The binder covers a mostly helical face of the addiction module antidote protein from Sphingomonas, together with the loops near that protein's N-terminus. Aromatic and aliphatic side chains lie beside a run of acidic residues on this surface. The binder is a helical miniprotein of 81 residues.

Target sequence: MAIPTTPFDAAKYLTDAESQLELLNEALDTKSAPVVVHAIRTIVRARGIAEPTTKLDIDPTALSEVVAEGPDPTIAATLAVLHGLGFELQARIKSKAT

Starting binder sequence: MEEEELRELLEEAGEMIDELLEARKDHDKRFTEEQLEKALRILRKALDFSKKNGGSPELQVAIAVLKIYIGFALEKREKQR

The two are predicted to dock like this:
Amino acid sequence: MAIPTTPFDAAKYLTDAESQLELLNEALDTKSAPVVVHAIRTIVRARGIAEPTTKLDIDPTALSEVVAEGPDPTIAATLAVLHGLGFELQARIKSKAT
Amino acid sequence: MEEEELRELLEEAGEMIDELLEARKDHDKRFTEEQLEKALRILRKALDFSKKNGGSPELQVAIAVLKIYIGFALEKREKQR
Repeated sequence: MAIPTTPFDAAKYLTDAESQLELLNEALDTKSAPVVVHAIRTIVRARGIAEPTTKLDIDPTALSEVVAEGPDPTIAATLAVLHGLGFELQARIKSKAT
Repeated sequence: MEEEELRELLEEAGEMIDELLEARKDHDKRFTEEQLEKALRILRKALDFSKKNGGSPELQVAIAVLKIYIGFALEKREKQR
């Protein structure tokens, strides 16, 4: 039996690295760990759709920790996954709005 | 009630993102003012929903993706002036 209702999945719309990077940055701007983690999981799925034969250079333990339901992943696992996706994090000084 | 409204909103956002994505892929196709106005209206609805009901991670990612594709559309129009 086919069920026609399919939940929204942003992964199918993130077709290139530029869109994936922009999602990561938008998620980081929310300052919400659940949003950031959900965005990273979405990007991992998007890479599987866009490049199904390309293996990600990600430690399997780190990947498992990031995609696992439950407590937030460690920073170490998060950085390993981001590096394997080809991303680097930079810090900048916050702006004050007045 | 809120769950059905959220589901309908996410479907509308996904359809709009799909339109913007297809227009971005086609080098010859240009974004219309009507598409941009539609995209901004959907974005506003999503932001209002998030403000009223709290943004789930799924909704916030949908908002982010829509903002991204609106941004690409604006950049493309600016370069083609």

All structures and outcomes here are computed predictions, and no affinity has been measured.

At the start, binder helix 1 lays I17 against target F8 and Y13, with D18 and L21 also meeting Y13, while its R24 forms salt bridges with target D16 and E18. Binder helix 3 runs from P57, beside target P34, V35 and H38, to F72, beside target E18 and S19. Each trial edits the parent, meaning the best design so far, and is compared with it. Edited positions always belong to the binder.

Trial 1 makes L10I+A64F, and the modelled interaction gets weaker. I10 sits more firmly against target F8 than the leucine does. F64 reaches target L23, E26, A27, T30 and V35, where alanine meets only E26, but binder R24 loses its salt bridge to target E18. The ring may be too bulky despite its wider contact, although the two edits cannot be separated. The starting design remains the parent.

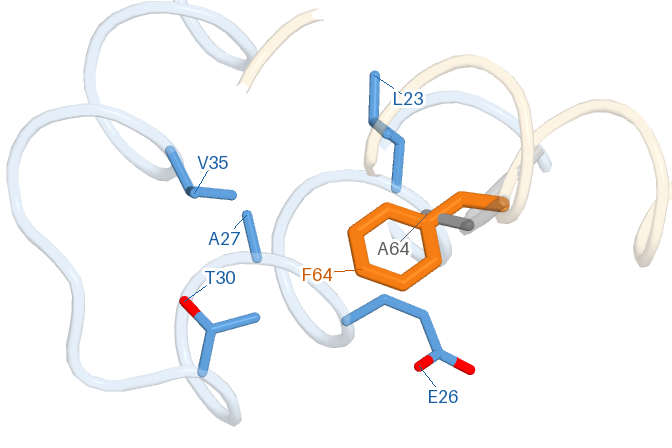
A64F with target L23, E26, A27, T30 and V35; close-ups show the old side chain in gray, the new one in orange and target residues in blue. The close-ups each come from a single predicted structure, whose polar contacts are dashed; the text goes by what most predictions agree on, which may be fewer bonds.

Trial 2, L21H, is predicted to strengthen binding. Both side chains rest against target Y13. Elsewhere, binder G14 loses its backbone hydrogen bond to Y13, binder R24 its salt bridge to target E18, and binder P57 its contact with target V35, so the contacts do not explain the gain. A flat ring may suit this spot beside the tyrosine better than a branched chain. L21H is carried forward.

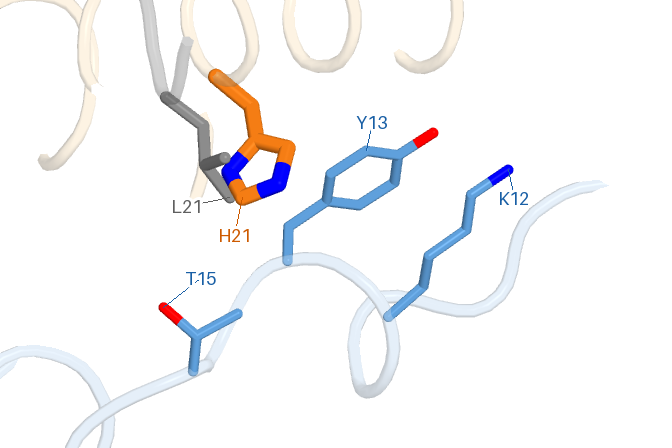
L21H beside target K12, Y13 and T15.

In trial 3, H21L+K67H weakens the modelled interaction. Position 21 still touches target Y13, while position 67 trades a salt bridge with target E26 for a hydrogen bond. Among other shifts, binder G14 regains its hydrogen bond to Y13 and binder D18 loses its own. Undoing the previous edit probably contributes to the loss, which leaves the cost of the shorter, largely neutral H67 uncertain. Neither edit is kept.

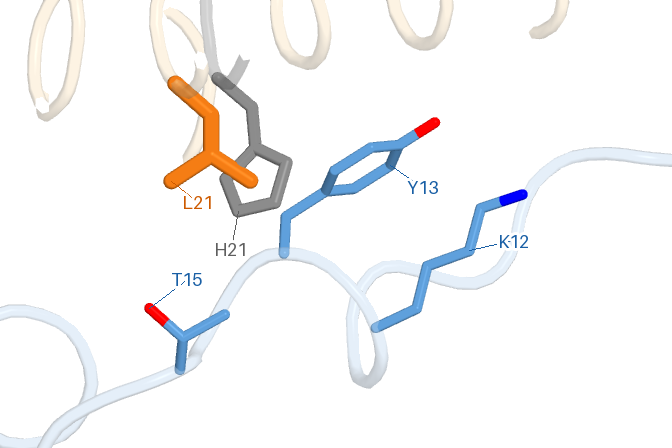
H21L beside target K12, Y13 and T15.

Trial 4 is E58Q, and predicted binding stays about the same. Glutamate and glutamine both only graze target H38 from helix 3. Removing the charge while keeping the length seems to matter little in this parent, which retains E58.

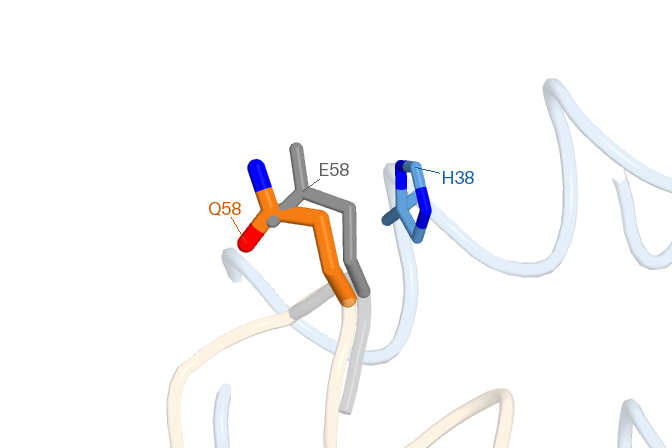
E58Q with target H38.

Trial 5, L10M, leaves the modelled interaction essentially unchanged. In the current parent, L10 lies against target P7, whereas the more flexible methionine only brushes target F8. The exact fit of this part of helix 1 to the loop appears to count for little. L10 stays.

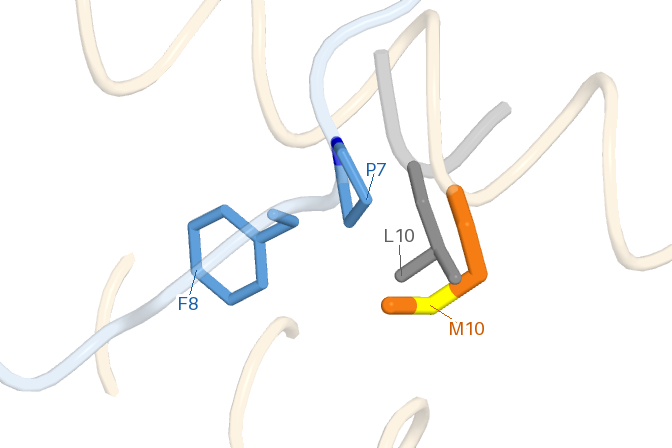
L10M near target P7 and F8.

With A64E in trial 6, the modelled interaction gets much weaker. The parent's alanine sits against target E26, but the edited binder cannot be placed reliably, so there are no new contacts to read. A likely cause is that the edit brings a carboxylate up against another, adding repulsion and the cost of stripping water from a charge. The edit is dropped.

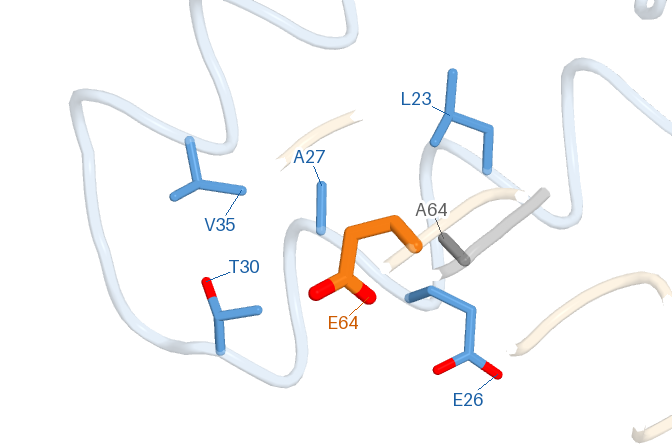
A64E with target L23, E26, A27, T30 and V35.

Trial 7 combines I17L+Y69F and is predicted to strengthen binding. L17 keeps the contacts with target F8 and Y13. Without its hydroxyl, residue 69 gives up a hydrogen bond to the Y13 backbone, but the ring stays against Y13 and now meets target S19 as well.

Along helix 1, binder L10 picks up target F8, binder G14 recovers its backbone hydrogen bond to Y13, and binder D18 forms a salt bridge with target K12. The pair may let both helices settle better around the target's aromatic residues, though neither edit can be credited alone. Both enter the parent.

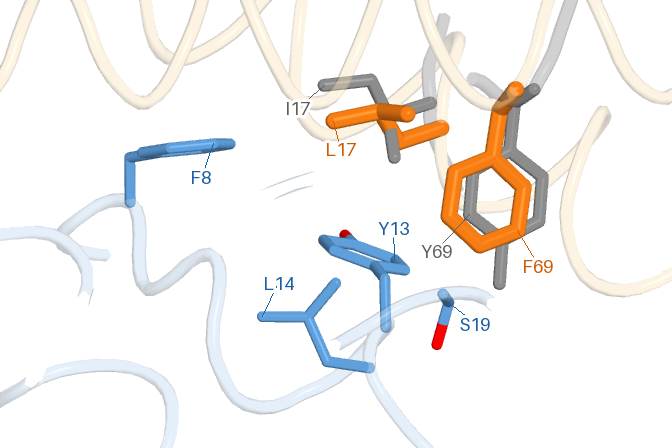
I17L+Y69F with target F8, Y13, L14 and S19.

Trial 8 tests Q60E+I68H+F72L, and the predicted interaction weakens. E60 adds target T30 to the existing V35 contact. H68 touches target S19 and hydrogen-bonds to E22, but lacks isoleucine's contacts with L23 and E26. L72 makes no lasting contact where phenylalanine covers target E18 and S19. Binder R24 also loses its salt bridges to target D16 and E18. Uncovering that end of the site is a plausible cause, but the edits are not tested separately. The parent stands.

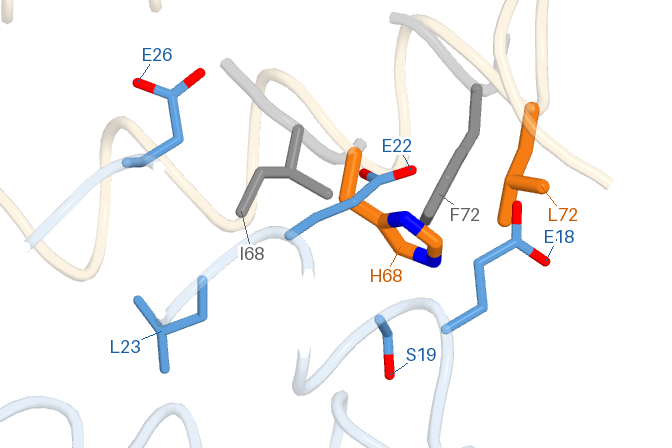
I68H+F72L with target E18, S19, E22, L23 and E26.

In trial 9, I68V makes the modelled interaction stronger. Isoleucine touches target E22, L23 and E26, and the smaller valine keeps only E22. Binder K67 now leans against E26 without forming the salt bridge. These contacts do not account for the gain; one possibility is that trimming a carbon eases crowding between helix 3 and the target helix. V68 becomes part of the parent.

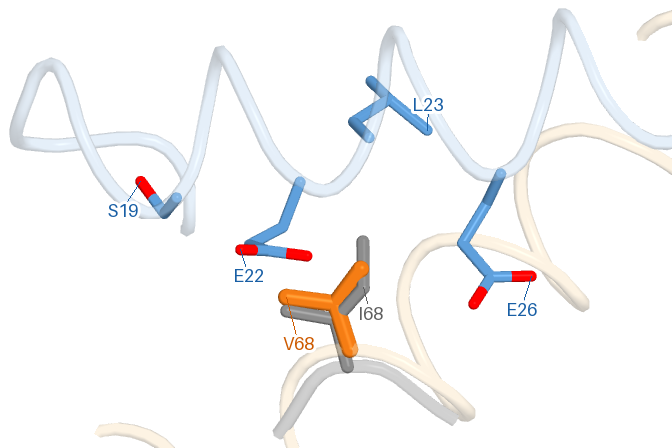
I68V facing target S19, E22, L23 and E26.

Trial 10, E3K+H21Y+V65D, is predicted to weaken binding sharply. No dependable model of the complex emerges. In the parent, E3 makes no regular contact, H21 lies against target Y13, and V65 meets target L23. V65D is the likeliest cause, since it puts a charge against a hydrophobic side chain, but the other edits may contribute. All three are discarded.

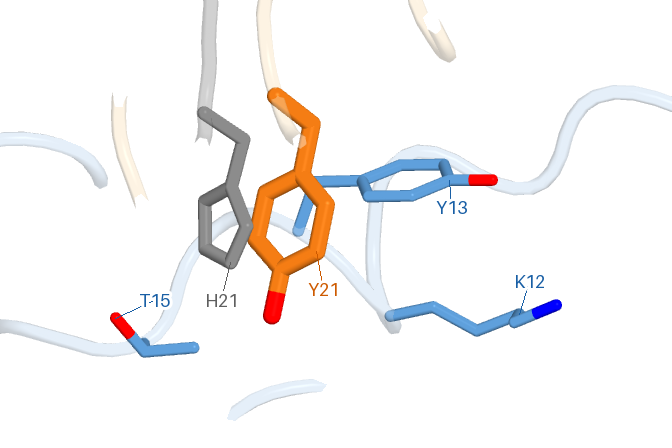
H21Y beside target K12, Y13 and T15.

Trial 11 makes V65T, with little change in predicted binding. The contact shifts from target L23 to target A10. Threonine has nearly the shape of valine and carries no charge, which may be why its hydroxyl is tolerated here. The parent keeps V65.

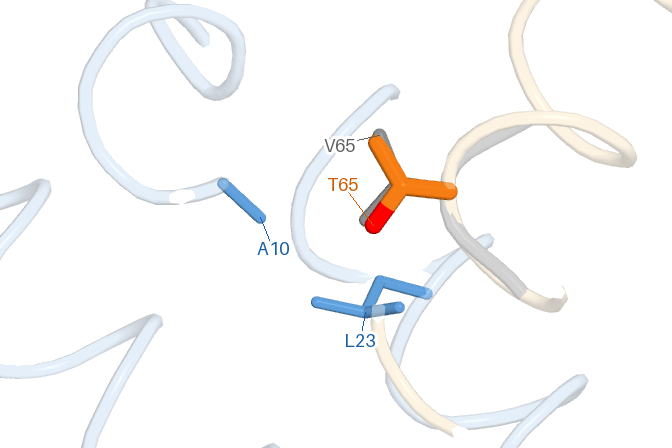
V65T with target A10 and L23.

For E11D in trial 12, the modelled interaction holds level. Neither acid makes a persistent contact with the target, so shortening this helix 1 side chain has no evident interaction to disturb. The edit is not adopted.

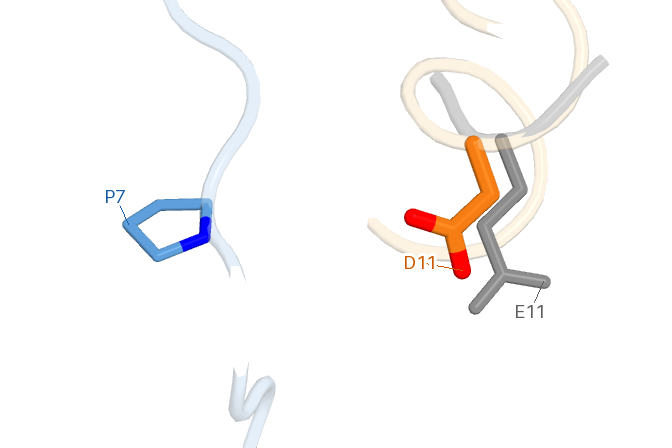
E11D shown with target P7.

Trial 13 is R24T, and the modelled interaction gets weaker. Arginine forms salt bridges with target D16 and E18 in this parent, while threonine holds on to nothing. The short, neutral side chain apparently cannot reach the acidic patch. Because the edit comes alone, it is good evidence that position 24 contributes to the predicted interface. The parent is unchanged.

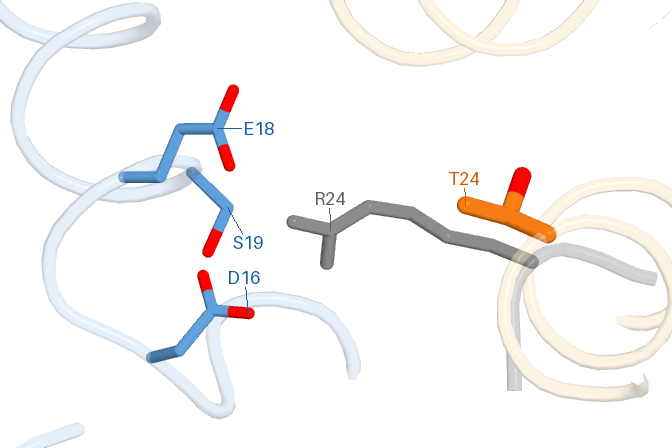
R24T with target D16, E18 and S19.

Trial 14 brings E3H+L10Q+L17A, which is predicted to weaken binding. Position 3 stays out of contact, and Q10 still meets target F8. A17 keeps target Y13 but no longer reaches F8. Binder D18 loses its salt bridge to target K12 and its hydrogen bond to Y13, and binder F69 leaves target S19. Removing the leucine that spans the aromatic residues probably loosens its surroundings, although L17A is not isolated. None of these edits is retained.

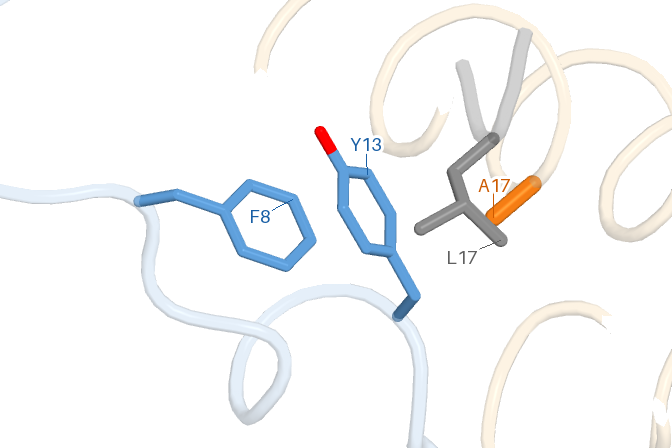
L17A with target F8 and Y13.

Trial 15, E11Q, makes no appreciable difference to predicted binding. Like glutamate, glutamine has no stable partner on the target. Taken with E11D, this suggests that neither length nor charge matters much at position 11, and E11 remains.

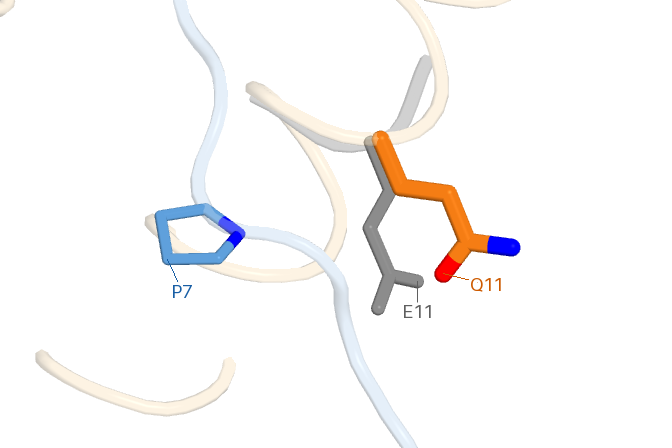
E11Q shown with target P7.

In trial 16, A62V+F69L leaves the modelled interaction about where it is. V62 keeps alanine's contact with target F8, and L69 holds target Y13 but lets go of S19. Binder P57, E58 and V65 gain contacts with target V35, H38 and L14 respectively, while binder L10 loses F8. Either both hydrophobic replacements are tolerated or their effects cancel. A62 and F69 stay.

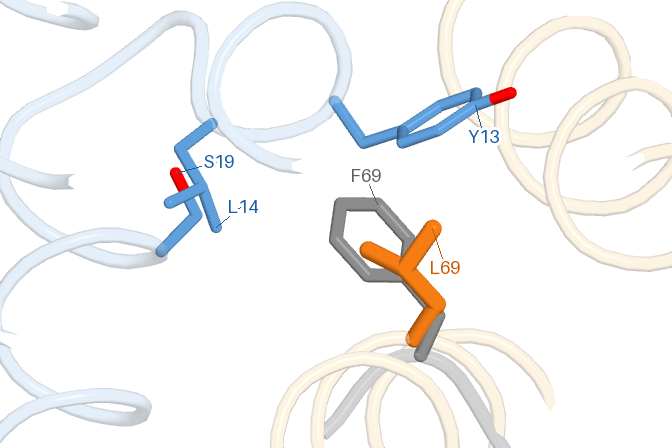
F69L with target Y13, L14 and S19.

Trial 17 tests H21F, and predicted binding is comparable to the parent's. Phenylalanine keeps the contact with target Y13 and also touches T15. Since it matches histidine, and leucine falls short of histidine in an earlier parent, ring shape may matter more here than polarity. The parent retains H21.

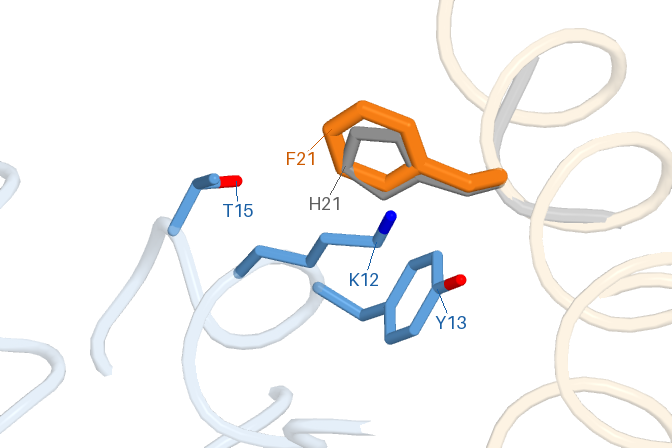
H21F beside target K12, Y13 and T15.

With E2P+R24Y+A64L in trial 18, the modelled interaction gets stronger. Position 2 has no regular contact before or after. Y24 replaces the salt bridges to target D16 and E18 by lying against D16 and hydrogen-bonding to it. L64 keeps target E26 and extends to A27. Binder H21 gains a hydrogen bond to the backbone of target Y13, binder E58 settles against target H38, and binder K67 restores its salt bridge to E26.

Tyrosine may supply the reach that threonine lacks at position 24, and leucine may fill space at position 64 without glutamate's charge or phenylalanine's bulk. The share of each edit is unknown, and all three are carried forward.

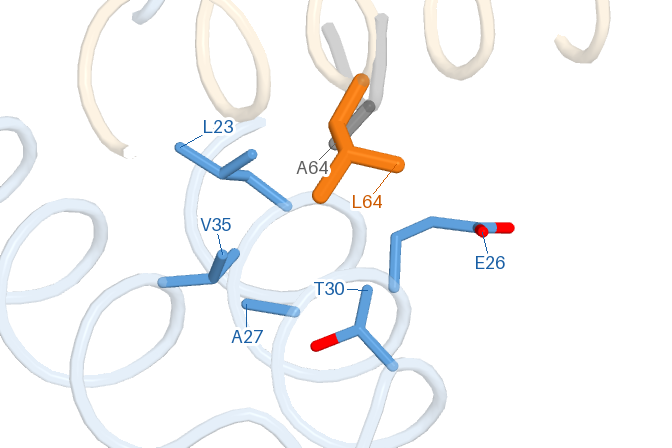
A64L with target L23, E26, A27, T30 and V35.

Trial 19, E58D, is predicted to weaken binding. Glutamate lies along target H38, whereas aspartate hydrogen-bonds to it. Binder P57 loses target P34, and binder K67 no longer rests against target E26. The shorter acid may shift helix 3 to make its bond, which would fit the neutral result for glutamine, a side chain of the original length. E58 is kept.

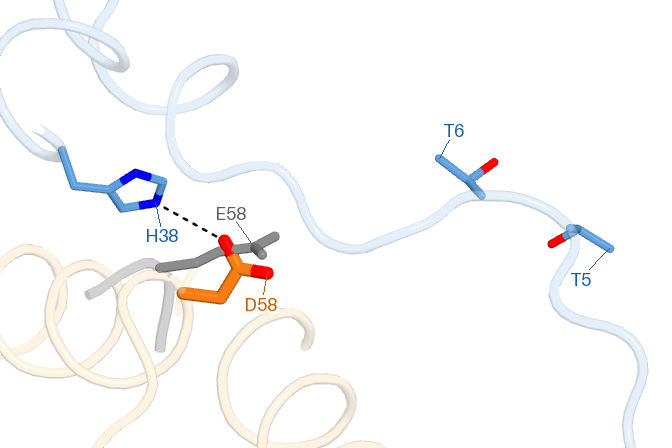
E58D with target T5, T6 and H38.

The best design overall is the parent from trial 18, whose modelled interaction is much stronger than that of the starting binder. It carries E2P+I17L+L21H+R24Y+A64L+I68V+Y69F, and its interface is predicted with confidence.

Final binder sequence: MPEEELRELLEEAGEMLDELHEAYKDHDKRFTEEQLEKALRILRKALDFSKKNGGSPELQVAILVLKVFIGFALEKREKQR

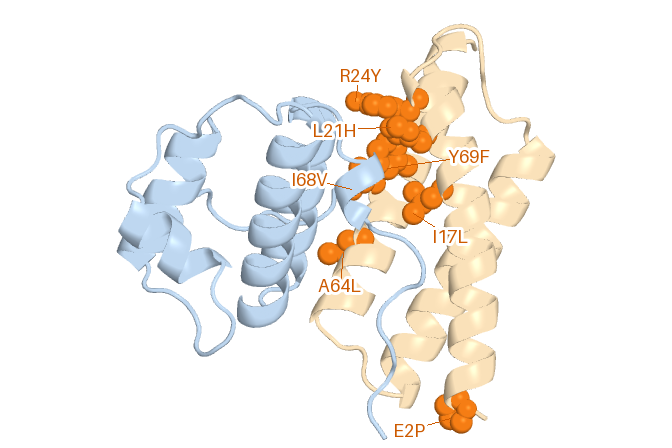
The whole final complex, with the target in pale blue, the binder in pale orange and side chains that differ from the start as orange spheres.

The predictions favor a binder that surrounds target F8 and Y13 with hydrophobic and aromatic side chains. Binder L17 spans both, L10 and A62 meet F8, and F69 meets Y13. Position 21 does best with a ring, either histidine or phenylalanine. In the final model, binder H21 also hydrogen-bonds to target T15 and the Y13 backbone, while binder D18 engages target K12 and Y13. Position 24 appears to need a long side chain that can bond to target D16, such as arginine or tyrosine.

Along helix 3, the favored pattern is uncharged side chains of modest size. Binder V61 and V65 cover target L23, L64 lies against target E26 and A27, and valine is preferred to isoleucine at position 68. Around them, binder K67 pairs with target E26, F72 covers target E18, S19 and E22, and E58 meets target H38. Position 11 seems indifferent to conservative edits.

The predictions argue against an acid at position 64, and probably at 65, and against shortening position 24 to threonine or 58 to aspartate. With less certainty, because the edits come in groups, they also disfavor alanine at 17, phenylalanine at 64, histidine at 67 or 68, and leucine at 72. On this surface, a side chain of suitable size and charge appears to count for more than an added contact or hydrogen bond.